The target is a glycosyl transferase from Enterobacterales. Its binding site combines a largely hydrophobic helical surface with neighbouring strands and loops that carry charged and polar side chains. The binder is a 63-residue minibinder of three helices. Every structure and binding outcome here is computed, and none comes from a measurement.

Target sequence: MKKISIIIPVYNVEKYIEECITSLLSQSYHNYEIIIVNDDTQDASIDKIRYLIDCNSNIKLVEKENGGLSSARNFGLKYATGEFITFVDSDDFIDKDFLKLMISAIGDADICSCGYKEVNEEGQFIRQRNNVFFATDDLFGKAIECINIIPNAWGKVYRKELFNDIKYPEGMLFEDYAVLYQLSYGKKIVFQDNALYNYRIRSGSIMRDFNNNIIDHKFIILNEIYNFLNKNKIYHKYKNNYSNAYIYHGVFVTSCIIINQTYDLSLLLKMLSKVNTEVFTLNNIMFSKSIPKSIKLYLLILKYLPSIAISLKRIQNKIKS

Starting binder sequence: MTEKEFDKEMQEVFEEFEEKVKDNPEKMKELKAEYRLNQEAAYETGMYDLMFFLFKEILKLAL

In silico complex, binder last:
Amino acid sequence: MKKISIIIPVYNVEKYIEECITSLLSQSYHNYEIIIVNDDTQDASIDKIRYLIDCNSNIKLVEKENGGLSSARNFGLKYATGEFITFVDSDDFIDKDFLKLMISAIGDADICSCGYKEVNEEGQFIRQRNNVFFATDDLFGKAIECINIIPNAWGKVYRKELFNDIKYPEGMLFEDYAVLYQLSYGKKIVFQDNALYNYRIRSGSIMRDFNNNIIDHKFIILNEIYNFLNKNKIYHKYKNNYSNAYIYHGVFVTSCIIINQTYDLSLLLKMLSKVNTEVFTLNNIMFSKSIPKSIKLYLLILKYLPSIAISLKRIQNKIKS
Amino acid sequence: MTEKEFDKEMQEVFEEFEEKVKDNPEKMKELKAEYRLNQEAAYETGMYDLMFFLFKEILKLAL
């Protein structure tokens, strides 16, 4: 029976941690260990679950200096003894059959990924999200794109050996996107159709203000992907996937954040002056098979008429009546 | 518009066009793809008004 190590980073989650750990202890699959990584929380997060730790010999609590989510995941991996790894964020929870269905679906593959449900702070269902892929898709290429594939570290079961040489980048945003293509290279990925992971939407977690670090981190990751593809002499094979990722994550998302949070044409034009014009082309926009037509329309307006693109934020859709 | 308002408005438009294309499998597939991907883009960027507007305009042009 395959053993799973569940890694739980903990920092400032006293309201949610008991539900998280209870969902792990209620799993229909029994061959697992729980590794709780205390990232030096100052609230009652650990106190709230002390009774569960004391009563369950398969729970290991490890302590580290505060270092953030990537640091906690990397630390927890050092204590994992299972053949397989799964990450669960401490403000989330998993369905009763998560481990069972994920380990059944993974078979001899290296990674299994499932859909997830978004829940409110009270744990009530909001919506579901699923990976979108086809049997003929090159899944490494889709991991580069991260348009229709869920990039999160959670909602997946991984062979532990994938992490022998790959670590989450500490001190960087978008750490999951930065690592997914590395974990996927030369590996077999399978998908579980069920949405077995419950991701909690917290009001504070959506308060991502604009700053230059957000922009810088996305383009740093895209450059790292480019360098990875060239180092492995496969850029020619994945050129279209890279172009889709660059245009979607680099240009589209960044421009929308600038427009939404600043409404500053000068800042938008400055960002546009820095984009790679060999990638951000009419041809790459128009013939992309991954970018939806509505986003292509926006990108064409952005490319040729950026002052009109920023004005689109002010369009109120009150004419539907 | 709020995320809640966006969800409602997107669903209403989706259902309207779903009825219009119910007998055309190719257009139904296109409608479902645009709906899902526009929603995901809106949630990622916070640009609910823009994504809803673009979704409506593409459906008018394509359908």

Binder helices 2 and 3 lie against the target around Phe252, Cys256 and the stretch from Pro292 to Tyr298, while helix 1 reaches target Arg127. Throughout, residues numbered up to 63 are the binder's, and those above 100 are the target's.

## Variant 1: Y43K and L54V

Binder Tyr43 hydrogen-bonds to target Arg127 and rests against Arg129, while Leu54 contacts Ser294, Leu297 and Tyr298. Predicted binding verdict for Y43K with L54V: greatly worsened. The variant cannot be placed reliably on the target. Valine may be too short to fill the leucine's space, but the two effects cannot be separated. The starting design remains the running best.

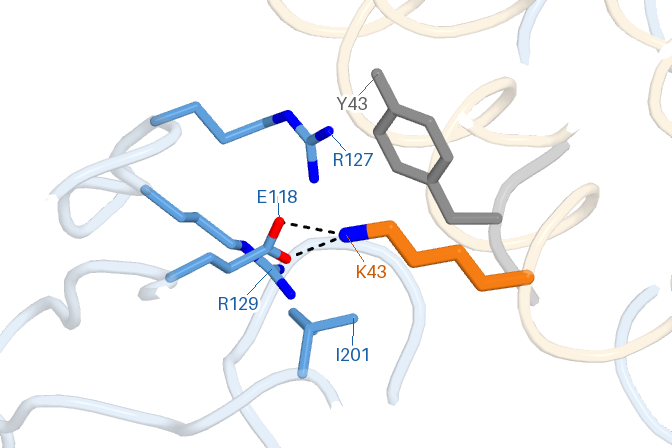
Y43K with target Glu118, Arg127, Arg129 and Ile201, showing the old side chain in gray, the new one in orange and target residues in blue. Throughout, dashed lines are the polar contacts of just the one model drawn; the description keeps to bonds found in a majority of the models.

## Variant 2: E34L and E40D

In helix 2, Glu34 hydrogen-bonds to target Ser294 and to the backbone of Lys293 and Ser294. Glu40 only grazes Arg129 and Asn130. E34L with E40D, compared with the running best, is predicted to reduce affinity sharply. Asp40 gains a salt bridge to Arg129, but Leu34 merely brushes Pro292. Leucine's side chain cannot accept hydrogen bonds, and their loss probably outweighs the new bridge.

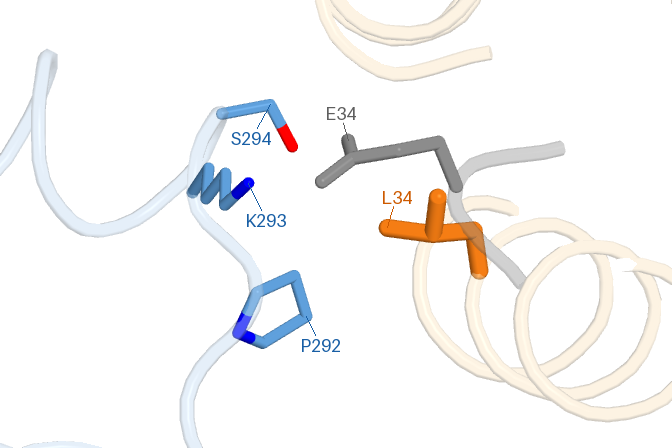
E34L with target Pro292, Lys293 and Ser294.

## Variant 3: N38L and Q39T

Asn38 in helix 2 hydrogen-bonds to target Ser294, and its neighbour Gln39 has no stable partner. For N38L with Q39T, the computed binding result is a gain over the running best, and both mutations are kept. The binder shifts, with Leu38 against Ile295, Thr39 hydrogen-bonded to Arg129 and Thr45 reaching Ile257. The new hydrophobic contacts, the hydrogen bond or both could be responsible.

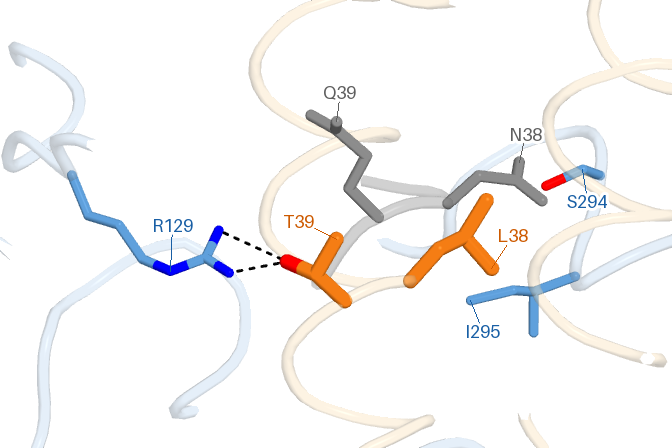
N38L and Q39T with target Arg129, Ser294 and Ile295.

## Variant 4: Y35A and L54Y

Tyr35 in helix 2 lightly contacts target Arg127 and Arg129, and Leu54 in helix 3 now rests on Ser294. Predicted binding verdict for Y35A with L54Y: much worse. Ala35 makes no lasting contact, while Tyr54 spreads across Ser294, Leu297, Tyr298 and Ile301. The binder moves, losing the hydrogen bonds from Arg36 to the Ile147 backbone and from Thr39 to Arg129. The bulky ring may push it out of position, though removing Tyr35 could also contribute.

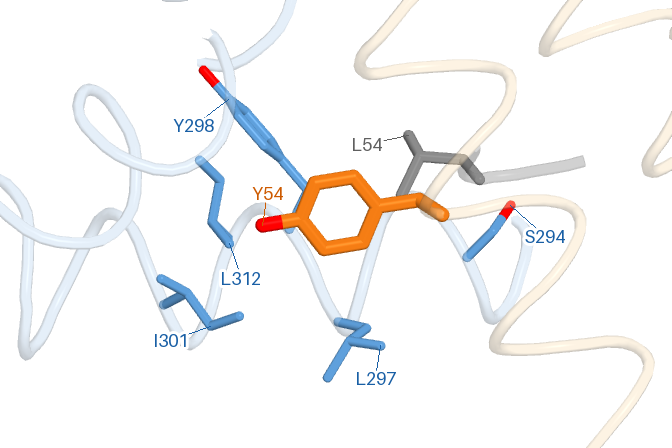
L54Y with target Ser294, Leu297, Tyr298, Ile301 and Leu312.

## Variant 5: E30R and M47L

Glu30 in helix 2 forms a salt bridge with target Lys293. Met47, in the loop before helix 3, touches Cys256, Ile259, Asn260 and Lys313. E30R with M47L is predicted to reduce affinity far below that of the running best. No dependable bound arrangement emerges. Replacing attraction to Lys293 with repulsion is a plausible cause, although M47L may share the blame.

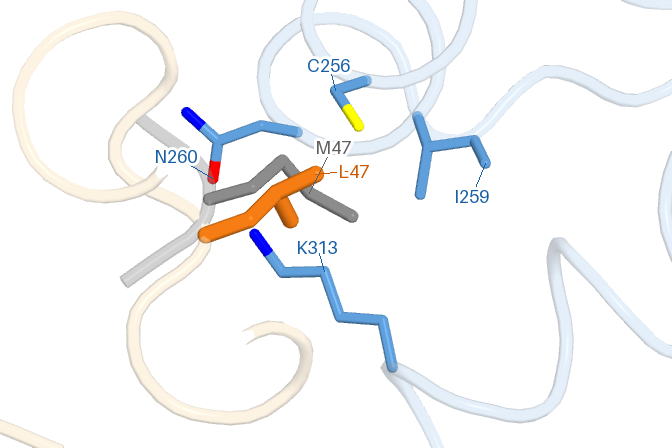
M47L with target Cys256, Ile259, Asn260 and Lys313.

## Variant 6: E30N and M51V

E30N removes the charge that pairs with target Lys293, and M51V shortens a helix 3 side chain lying against Phe252. The modelled binding result is a large loss relative to the running best. The binder's position is too uncertain to assign contacts. Losing the salt bridge, loosening the hydrophobic packing or both may explain it.

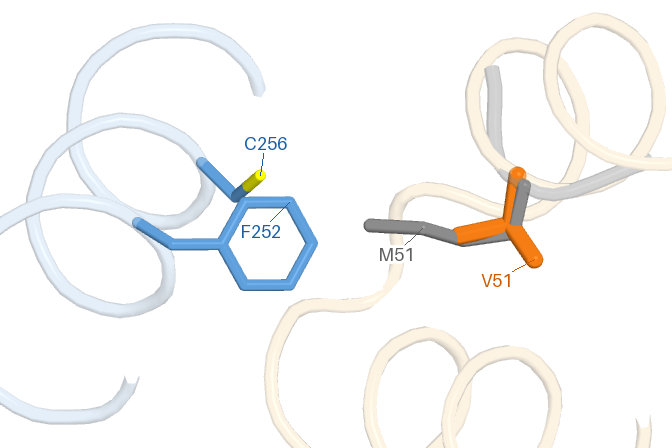
M51V with target Phe252 and Cys256.

## Variant 7: Y35Q and E40W

In the running best, Tyr35 skims target Arg127 and Arg129, and Glu40 hydrogen-bonds to Tyr116. Predicted binding verdict for Y35Q with E40W: worsened. Gln35 finds no consistent partner, and Trp40 lies against Tyr116 and Arg129. The Arg36 and Thr39 hydrogen bonds lost in variant 4 disappear again, suggesting that the ring's packing does not repay the disturbed polar contacts.

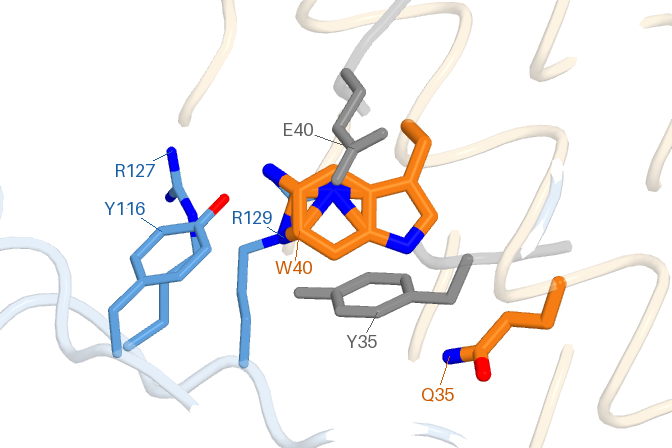
E40W and Y35Q with target Tyr116, Arg127 and Arg129.

## Variant 8: A41P and D49Y

Ala41 in helix 2 sits on target Phe252, and Asp49 in helix 3 touches Gln316. A41P with D49Y, compared with the running best, is expected to reduce affinity greatly. Pro41 still meets Phe252 and Tyr49 contacts Ile315 and Gln316, but Thr45 loses Val253 and Phe53 loses Ile315. Proline may distort helix 2, and the tyrosine may displace Phe53.

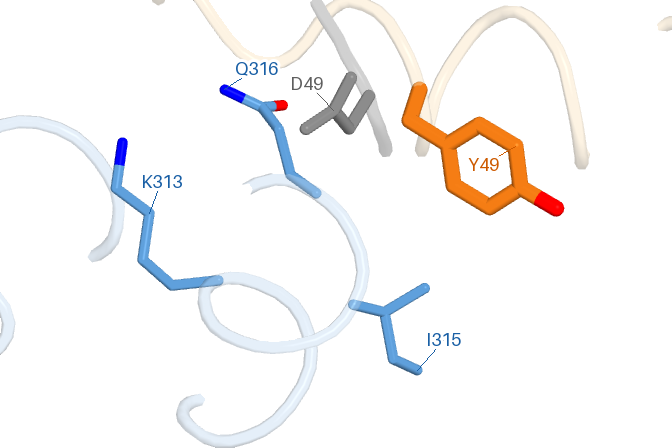
D49Y with target Lys313, Ile315 and Gln316.

## Variant 9: Y43R and M47A

Tyr43 hydrogen-bonds to target Arg127, while Met47 spans Cys256, Ile259, Asn260 and Lys313. For Y43R with M47A, the computed binding result is a large gain over the running best, and both are carried forward. Arg43 forms a salt bridge with Glu118 and leans on Ile201, while Ala47 retains only Asn260. The bridge may outweigh repulsion from nearby Arg127 and Arg129, and a smaller loop residue may ease the fit. Positive charge at position 43 is therefore unlikely to explain variant 1 by itself.

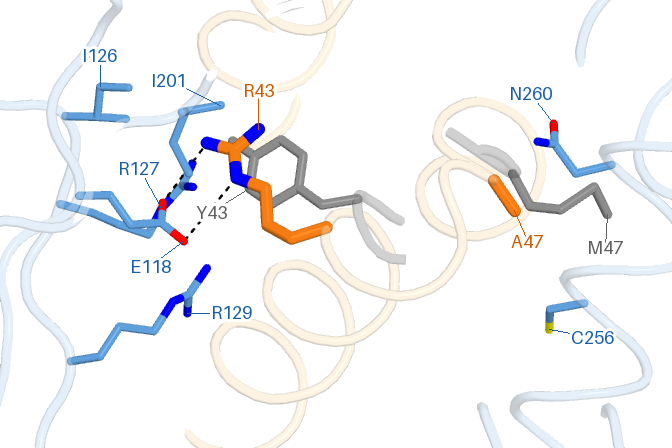
Y43R and M47A with target Glu118, Arg127, Arg129, Ile201, Cys256 and Asn260.

## Variant 10: E3L and M51D

Glu3 in helix 1 has only glancing contact with the target loop from Arg202 to Gly204, whereas Met51 nestles against Phe252 and Cys256. Predicted binding verdict for E3L with M51D: severely worsened. The binder has no trustworthy placement. Burying aspartate's charge against a hydrophobic patch seems the likelier cause, consistent with the loss when variant 6 also replaces Met51.

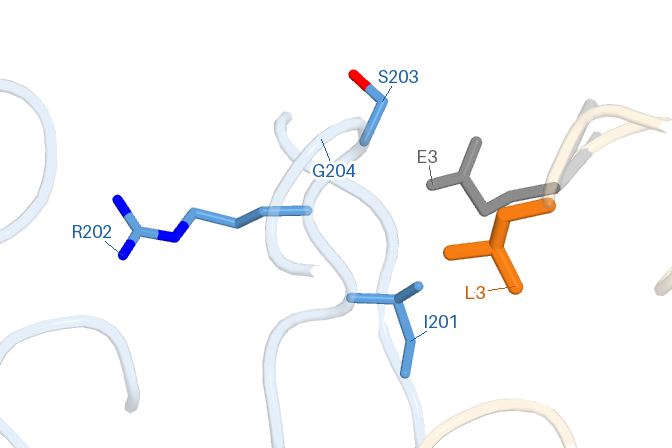
E3L with target Ile201, Arg202, Ser203 and Gly204.

## Variant 11: E40Q and T45D

Glu40 now rests against target Arg129, and Thr45, at the end of helix 2, contacts Val253, Cys256 and Ile257. E40Q with T45D, compared with the running best, is predicted to reduce affinity steeply. Again the complex is too uncertain to interpret. The nonpolar surroundings of position 45 probably disfavor aspartate, although a cost from E40Q cannot be excluded.

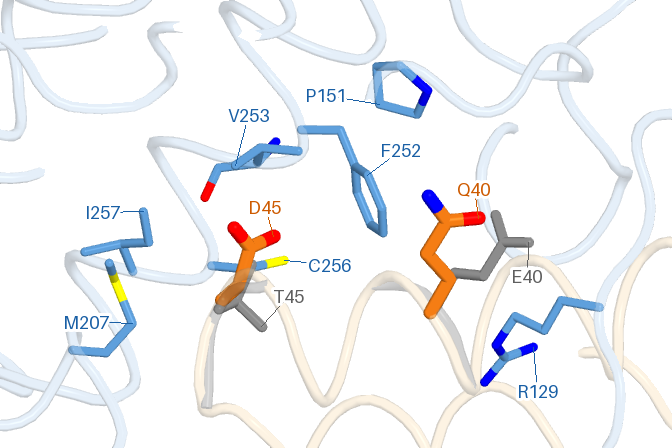
T45D and E40Q overlaid on the earlier design's pose, with target Arg129, Phe252, Val253, Cys256 and Ile257.

## Variant 12: L37I and L63F

Leu37 in helix 2 touches target Ile147 and Pro292, while the terminal Leu63 has no persistent target contact. For L37I with L63F, the modelled binding result is a gain, and this variant becomes the running best. Ile37 keeps both partners and adds Tyr248, so its branching may suit this hydrophobic spot better. Phe63 still makes no stable contact, so any contribution from it is unexplained.

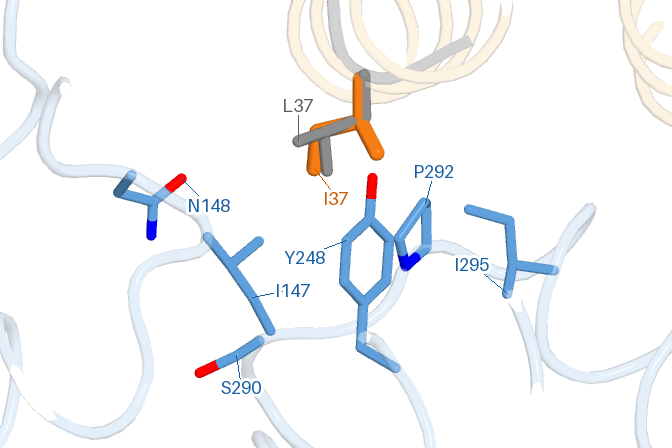
L37I with target Ile147, Asn148, Tyr248, Ser290, Pro292 and Ile295.

## Variant 13: E34Q and I37F

Glu34 hydrogen-bonds to target Ser294 and the backbone of Lys293 and Ser294, and Ile37 sits among Ile147, Tyr248 and Pro292. Predicted binding verdict for E34Q with I37F: far worse. Gln34 keeps the bonds to Ser294 but loses the one to Lys293, and the Glu30 salt bridge breaks. Phe37 adds Asn148 and Ile295 as partners. The larger ring may crowd the site, or neutral glutamine may hold the backbone less well.

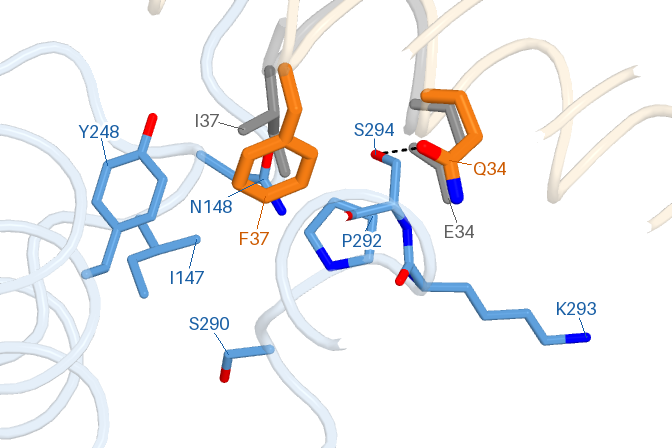
I37F and E34Q with target Ile147, Asn148, Tyr248, Pro292, Lys293 and Ser294.

## Variant 14: E30K and I58L

Glu30 pairs with target Lys293, and Ile58 in helix 3 lies against Lys293 and Ser294. For E30K with I58L, the computed binding result is a large loss relative to the running best. Lys30 puts a positive charge beside Lys293, and Leu58 moves onto Leu297 and Tyr298. Losing the salt bridge is a likely cause, since variants 5 and 6 also remove Glu30 and fare badly.

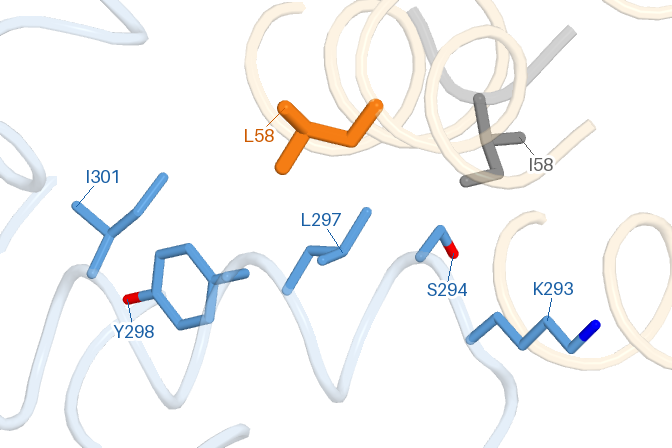
I58L with target Lys293, Ser294, Leu297, Tyr298 and Ile301.

## The final design

Variant 12 is the overall best and is predicted to bind far better than the starting design. It carries L37I, N38L, Q39T, Y43R, M47A and L63F.

Final binder sequence: MTEKEFDKEMQEVFEEFEEKVKDNPEKMKELKAEYRILTEAARETGAYDLMFFLFKEILKLAF

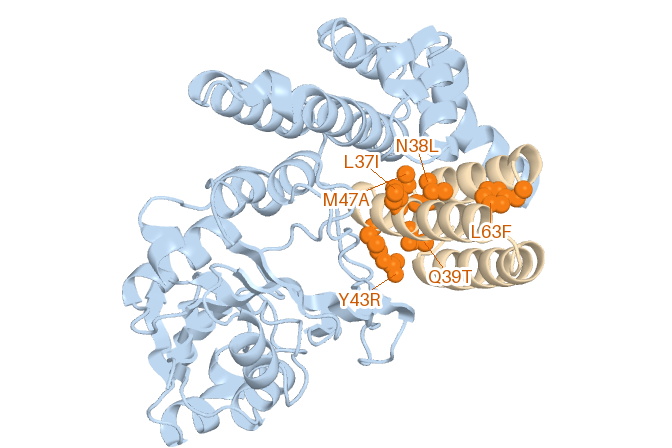
The final complex, with the target in pale blue, the binder in pale orange and side chains that differ from the start as orange spheres.

## What the target wants

Because the mutations come in pairs, preferences at single positions are inferences. The predictions favor a closely fitted, uncharged centre: binder Ile37 against target Ile147, Tyr248 and Pro292, Leu38 against Ile295, and Leu54 against Tyr298. Ala41, Thr45 and Met51 cover the patch from Phe252 to Ile257, and alanine suffices at position 47.

Around this centre, they favor matched polar partners: Glu30 for Lys293, Glu34 for Ser294 and the adjoining backbone, Thr39 for Arg129, and Arg43 for Glu118.

They disfavor variants that remove the acid at position 30 or 34, put aspartate at 45 or 51, introduce proline at 41, shorten 51 or 54 to valine, or place large rings at 37, 40, 49 or 54. Touching more of the target brings no predicted benefit in these variants when existing hydrogen bonds, salt bridges or packing are given up in exchange.